Interviewer: The target is a nucleotidyltransferase domain-containing protein from Oscillospiraceae, possibly just one domain of it: MMLQIDLWSEAFAEKLKEAFGTRLKFLGYQGSYGRGEAAPQSDIDIVTVLDHVDTDDLNRYRLLVREMPHGELACGFLCGTRELYHWPKFDLYGLLLDTKPVWGNLLDWIPALTAGSLREALQIGVSNLYHAACHTYLYHENPKTALSALGKQAFFCLRFCSLLKDGVYRAAKKDLFPCLDSREKALLSLSLEPERTAGFSDKETADAYTLLLQWCGDILSKEEESSRGE

The starting design is a 79-residue minibinder: GLSVDNPDDLIHFINISQYFFSAPDPDAEDLVRQLVKAGFSPDEIEKGLKRLIANPGVTETDRAFLRRTLEAARAYRAQ

Where do they meet?

Designer: The binder's first helix lies along target Tyr93, Leu96, Leu97, Pro101, Leu106 and Leu107, also reaching Ala112 and Ala115. Its second helix meets target Leu107 and Asp108. Every structure and binding effect here is a computed prediction, with nothing measured.

Interviewer: The first step combines p.Ile16Phe and p.Lys37Arg. Binder Ile16 rests against target Leu107, and Lys37 forms a salt bridge with target Asp108. Does the pair improve binding?

Designer: No, predicted binding is worse, and no reliable bound arrangement emerges. Phenylalanine may crowd target Leu107, but the mutations' effects cannot be separated.

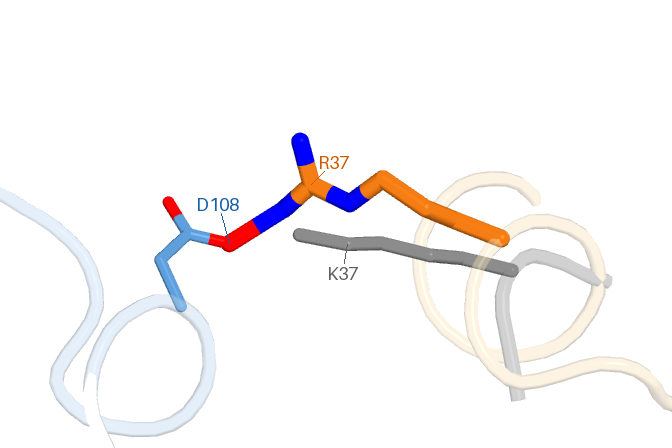
Binder p.Lys37Arg beside target Asp108, with the old side chain gray, the new one orange and the target's residues blue. Dashes in these pictures mark polar contacts in a single prediction; the description keeps to bonds found in a majority of the models.

Interviewer: Binder His12 touches target Ala112, while Asn15 hydrogen-bonds to target Tyr93 and the Leu113 backbone. Is binding better with p.His12Lys and p.Asn15Tyr?

Designer: No, it is modelled as worse, with the binder's placement uncertain. Tyrosine may be too large for asparagine's niche, though lysine could contribute.

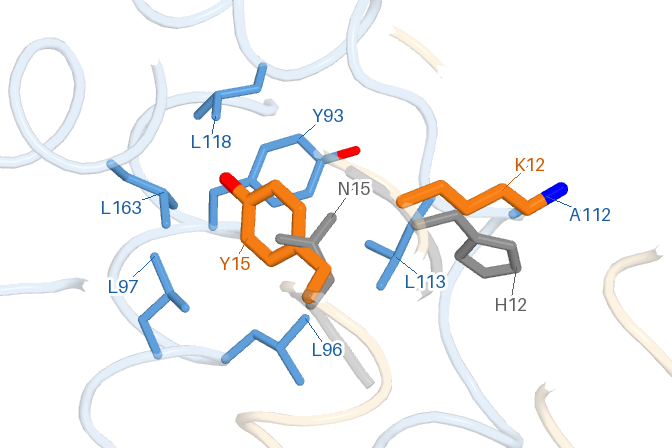
Binder p.Asn15Tyr and p.His12Lys with target Tyr93, Ala112 and Leu113.

Interviewer: Binder Val58, in a loop, grazes target Val168. Compared with the start, has p.Val58Met improved binding?

Designer: Yes, predicted binding improves, making this the current lead. Methionine still only grazes target Val168, and binder Asn15 loses its packing against target Tyr93, so the contacts don't explain the gain.

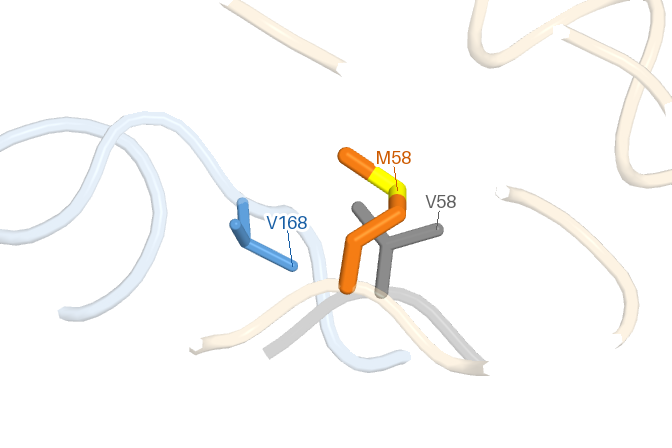
Binder p.Val58Met beside target Val168.

Interviewer: Binder Asp30 brushes target Asn105, and Gly57 brushes target Val168 and Arg170. If the current lead acquires p.Asp30Thr and p.Gly57Trp, which way would binding move?

Designer: Sharply downward, the prediction says, leaving no dependable pose. The binder's loop may need glycine's flexibility or small size, though the second-helix mutation could also matter.

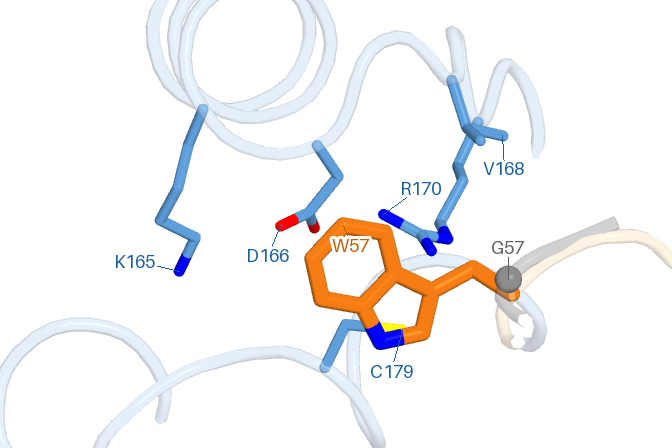
Binder p.Gly57Trp, laid onto the earlier design's pose, near target Asp166, Val168 and Arg170.

Interviewer: Binder Pro7 lightly touches target Ala115, and the Ser22 backbone hydrogen-bonds to target Lys100. Could p.Pro7Glu with p.Ser22Asn weaken the interaction?

Designer: Unlikely; it is predicted to be far stronger, and both join the current lead. Glu7 sits against target Ala115 and forms a salt bridge with Arg119. Binder Asn22 hydrogen-bonds to the target backbone at Leu97 and Thr99 and contacts Thr99 and Lys100. Binder Ile11, Asn15 and Tyr19 also gain packing. Polar anchors at both ends may seat the helix better, but neither mutation earns the credit alone.

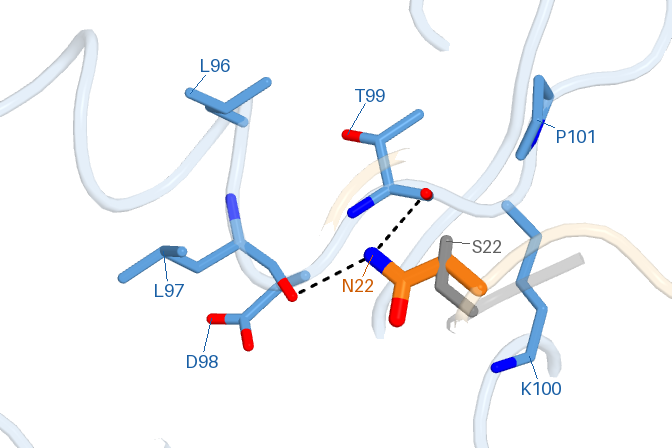
Binder p.Ser22Asn with target Leu97, Thr99 and Lys100.

Interviewer: Just past that helix, binder Ala23 leans on target Pro101. Does p.Ala23Gln make it bind better?

Designer: No, computed binding stays about the same, so alanine remains. Glutamine touches the same proline, its extra length apparently finding no partner.

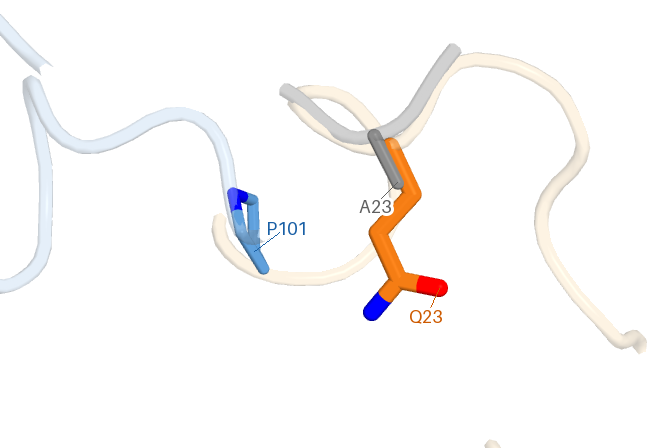
Binder p.Ala23Gln beside target Pro101.

Interviewer: Binder Tyr19 nestles among target Phe26, Leu96, Pro101, Leu106 and Leu107, hydrogen-bonding to the Leu106 backbone. Binder Gln34 touches target Leu107. Is binding better with p.Tyr19Leu and p.Gln34Ile?

Designer: No, it is predicted to be far worse, without a trustworthy pose. Leucine probably cannot fill the ring's pocket, and its side chain cannot hydrogen-bond, but Ile34 may share responsibility.

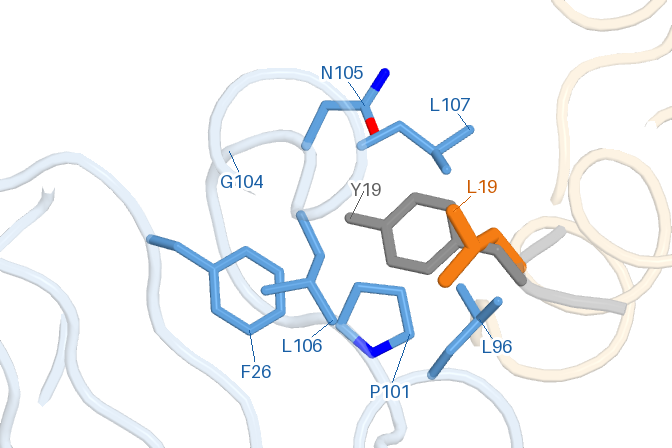
Binder p.Tyr19Leu among target Phe26, Leu96, Pro101, Leu106 and Leu107.

Interviewer: Binder Asn15 now lies against target Tyr93 and Leu96, bonding to Tyr93 and the Leu113 backbone. Against the current lead, has p.Asn15His improved binding?

Designer: No, modelled binding declines steeply. Histidine keeps the backbone bond and adds packing against target Leu97 and Leu113, but loses the Tyr93 bond. Binder Ile11 also loses touch with target Leu163. The ring seems to disturb a precise polar fit.

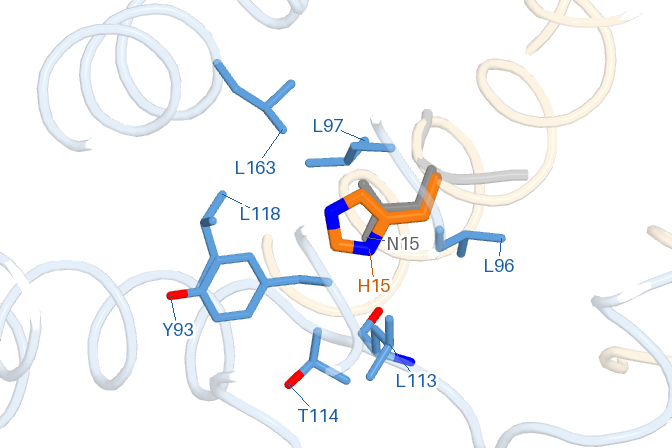
Binder p.Asn15His with target Tyr93, Leu96, Leu97 and Leu113.

Interviewer: Binder Ile11 contacts target Thr114, Ala115, Leu118 and Leu163. Supposing the current lead takes p.Ile11Met, where would binding go?

Designer: Upward, by prediction, and the mutation is kept. Methionine touches the same residues, while binder Asn22 gains a hydrogen bond to the target's Leu96 backbone. A flexible, unbranched side chain may let the helix settle more comfortably.

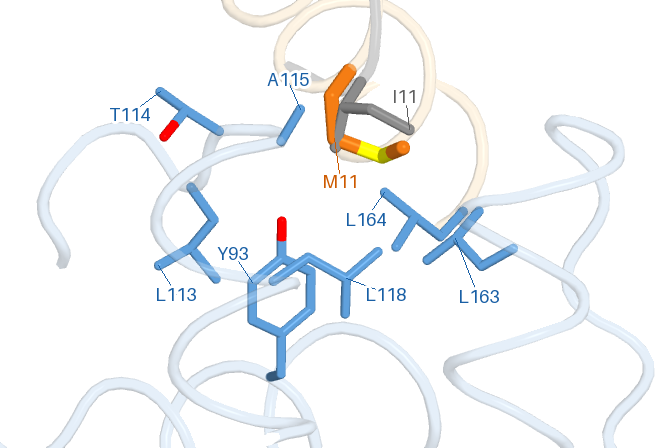
Binder p.Ile11Met with target Thr114, Ala115, Leu118 and Leu163.

Interviewer: Could p.Tyr19Glu, replacing the binder's ring in the pocket by target Phe26, weaken the interaction?

Designer: Yes, weakening is expected. Glutamate still bonds to the target's Leu106 backbone and touches Leu107, but the other packing disappears, as does a hydrogen bond from binder Gln34 to target Asn105. A charged group probably suits this oily pocket poorly.

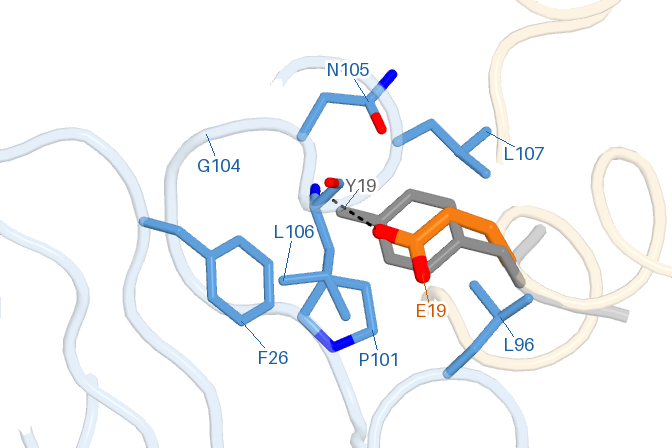
Binder p.Tyr19Glu with target Phe26, Leu106 and Leu107.

Interviewer: Binder His12 rests on target Ala112. Does p.His12Arg raise binding?

Designer: No, predicted binding stays about level, so histidine remains. Arginine also reaches target Thr114, and binder Asn22 picks up packing against target Thr99, but these contacts apparently add little.

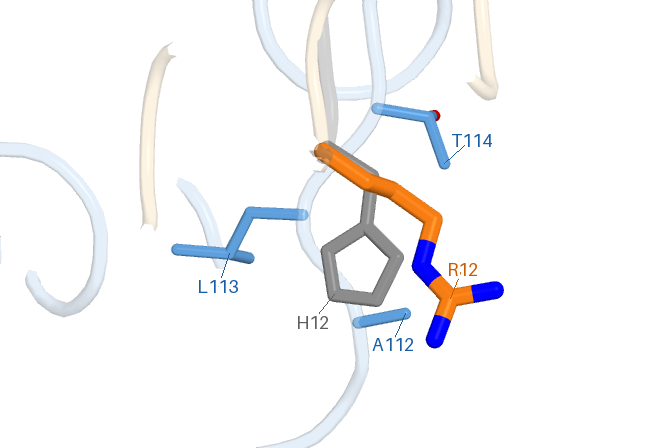
Binder p.His12Arg with target Ala112, Leu113 and Thr114.

Interviewer: Binder Lys37 pairs with target Asp108. Is binding better with p.Lys37Ser?

Designer: No, it is computed to be about the same, and lysine stays. Serine makes no lasting target contact, suggesting the salt bridge is dispensable, perhaps because water competes for those charges.

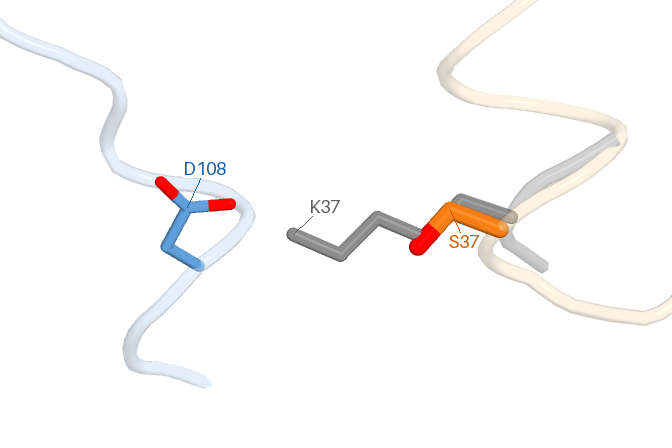
Binder p.Lys37Ser with target Asp108.

Interviewer: Binder Asp8 touches target Thr114 and hydrogen-bonds to the Ala115 and Gly116 backbone. Does the p.Asp8Asn version improve on the current lead?

Designer: No, predicted binding is on a par, and aspartate stays. Asparagine preserves those contacts, so the negative charge appears unnecessary.

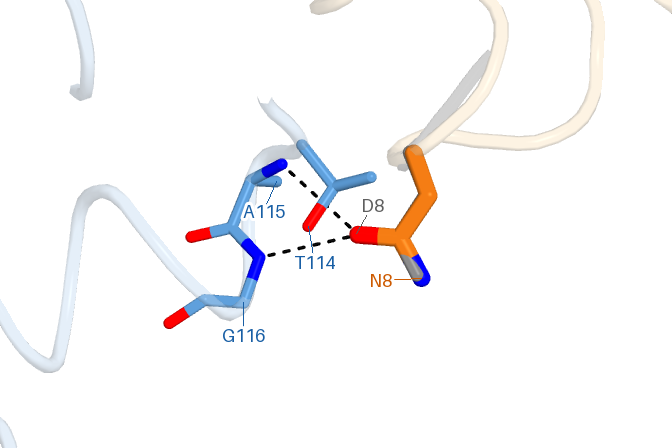
Binder p.Asp8Asn with target Thr114, Ala115 and Gly116.

Interviewer: Binder Met11 occupies the patch around target Leu118 and Leu163, with His12 on target Ala112. Which direction would p.Met11Ile plus p.His12Asp take binding?

Designer: Far downward in the prediction, with no convincing pose. Isoleucine has already compared unfavorably with methionine. The size of this drop suggests aspartate also costs something, perhaps by placing charge near hydrophobic target residues.

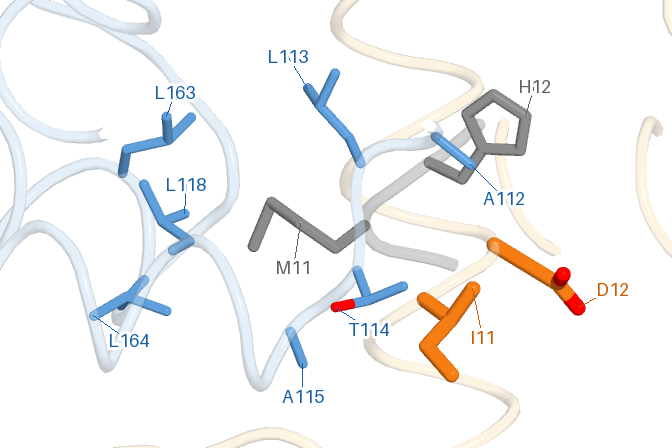
Binder p.Met11Ile and p.His12Asp with target Ala112, Leu118 and Leu163.

Interviewer: Binder Asp8 holds the target backbone at Ala115 and Gly116, and binder His12 meets target Ala112. Could p.Asp8Ala with p.His12Phe weaken binding?

Designer: Yes, the pair is predicted to weaken it. Ala8 still touches target Thr114 and Phe12 touches target Ala112, but the backbone hydrogen bonds vanish. Their loss is a plausible cause, though this step doesn't isolate it.

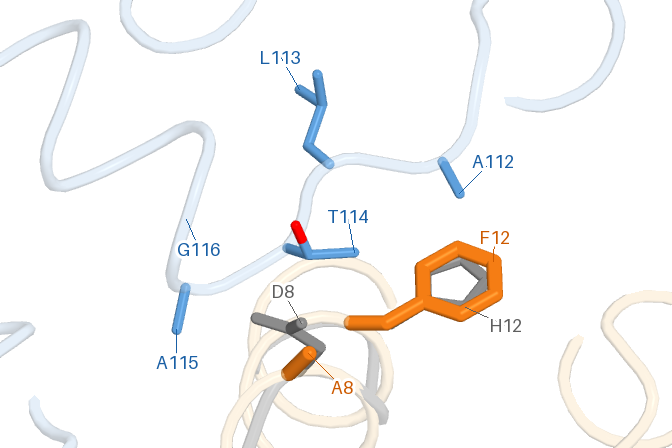
Binder p.Asp8Ala and p.His12Phe with target Ala112, Thr114, Ala115 and Gly116.

Interviewer: Back to binder Tyr19, in its hydrophobic pocket and bonded to target Leu106: does p.Tyr19Trp help?

Designer: No, modelled binding is much the same, so tyrosine stays. Tryptophan keeps the pocket packing, adds target Thr99 and hydrogen-bonds to target Asn105 instead, while binder Ile16 loses contact with target Leu107. Either large aromatic seems to fill the space.

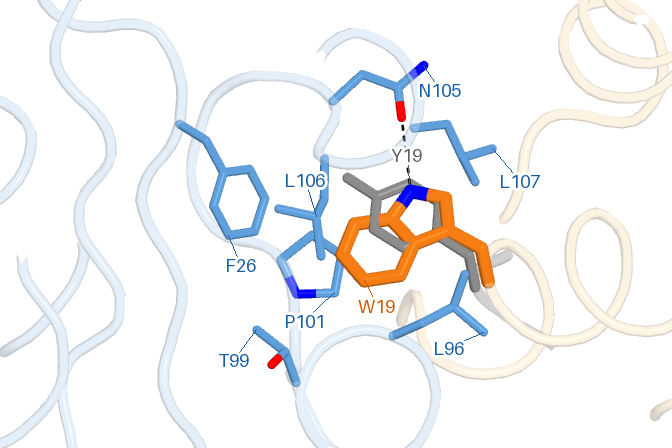
Binder p.Tyr19Trp with target Phe26, Thr99, Asn105 and Leu106.

Interviewer: Binder Asn15 links target Tyr93 and Leu113 through hydrogen bonds. Is binding better with p.Asn15Phe?

Designer: No, it is predicted to be worse. Phenylalanine contacts target Leu96, Leu97, Leu107, Ile110 and Leu113 but makes neither bond. Binder Asn22 loses its bond to target Leu96, and binder Glu7 comes near the like-charged target Glu230. Extra hydrophobic contact apparently cannot replace asparagine's fit.

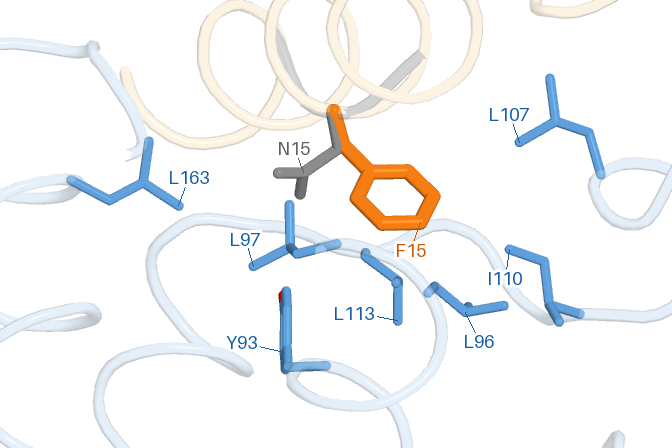
Binder p.Asn15Phe with target Tyr93, Leu96, Ile110 and Leu113.

Interviewer: With p.His12Trp replacing the binder's histidine on target Ala112, has binding improved over the current lead?

Designer: No, computed binding is comparable, and histidine stays. Tryptophan spreads across target Leu96, Leu107, Ile110, Ala112 and Leu113, but binder Asn15 loses its packing against target Leu96. The gain and loss may cancel.

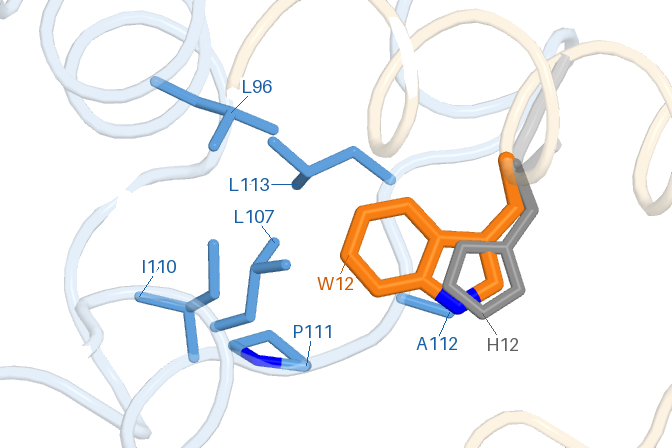
Binder p.His12Trp with target Leu96, Leu107, Ile110, Ala112 and Leu113.

Interviewer: Which design is best overall?

Designer: The one carrying p.Pro7Glu, p.Ile11Met, p.Ser22Asn and p.Val58Met. It has a confidently modelled interface and is predicted to bind far better than the start: GLSVDNEDDLMHFINISQYFFNAPDPDAEDLVRQLVKAGFSPDEIEKGLKRLIANPGMTETDRAFLRRTLEAARAYRAQ

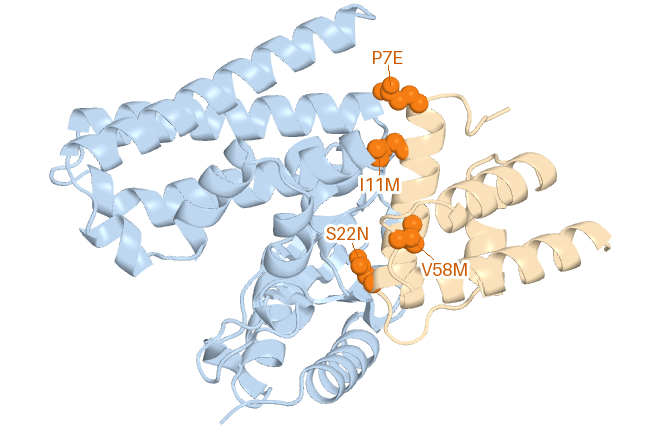
The final complex, with the target pale blue, the binder pale orange, and binder Glu7, Met11, Asn22 and Met58 as orange spheres.

Interviewer: What does this target want from a binder?

Designer: The predictions favor a first helix that combines hydrophobic packing with hydrogen bonds to the target's backbone. At its center, they favor methionine at binder position 11, compact asparagine at 15 to bond with target Tyr93, and tyrosine or tryptophan at 19. Toward its ends, they favor Glu7 and Asn22 as a pair, with aspartate or asparagine at 8. Methionine is also preferred at loop position 58, for unclear reasons.

Binder position 12 tolerates arginine or tryptophan, 23 glutamine and 37 serine, without predicted gain. The predictions argue against rings at 15 and glutamate at 19. From paired mutations only, they also caution against alanine at 8, aspartate at 12, phenylalanine at 16, leucine at 19 and tryptophan at 57.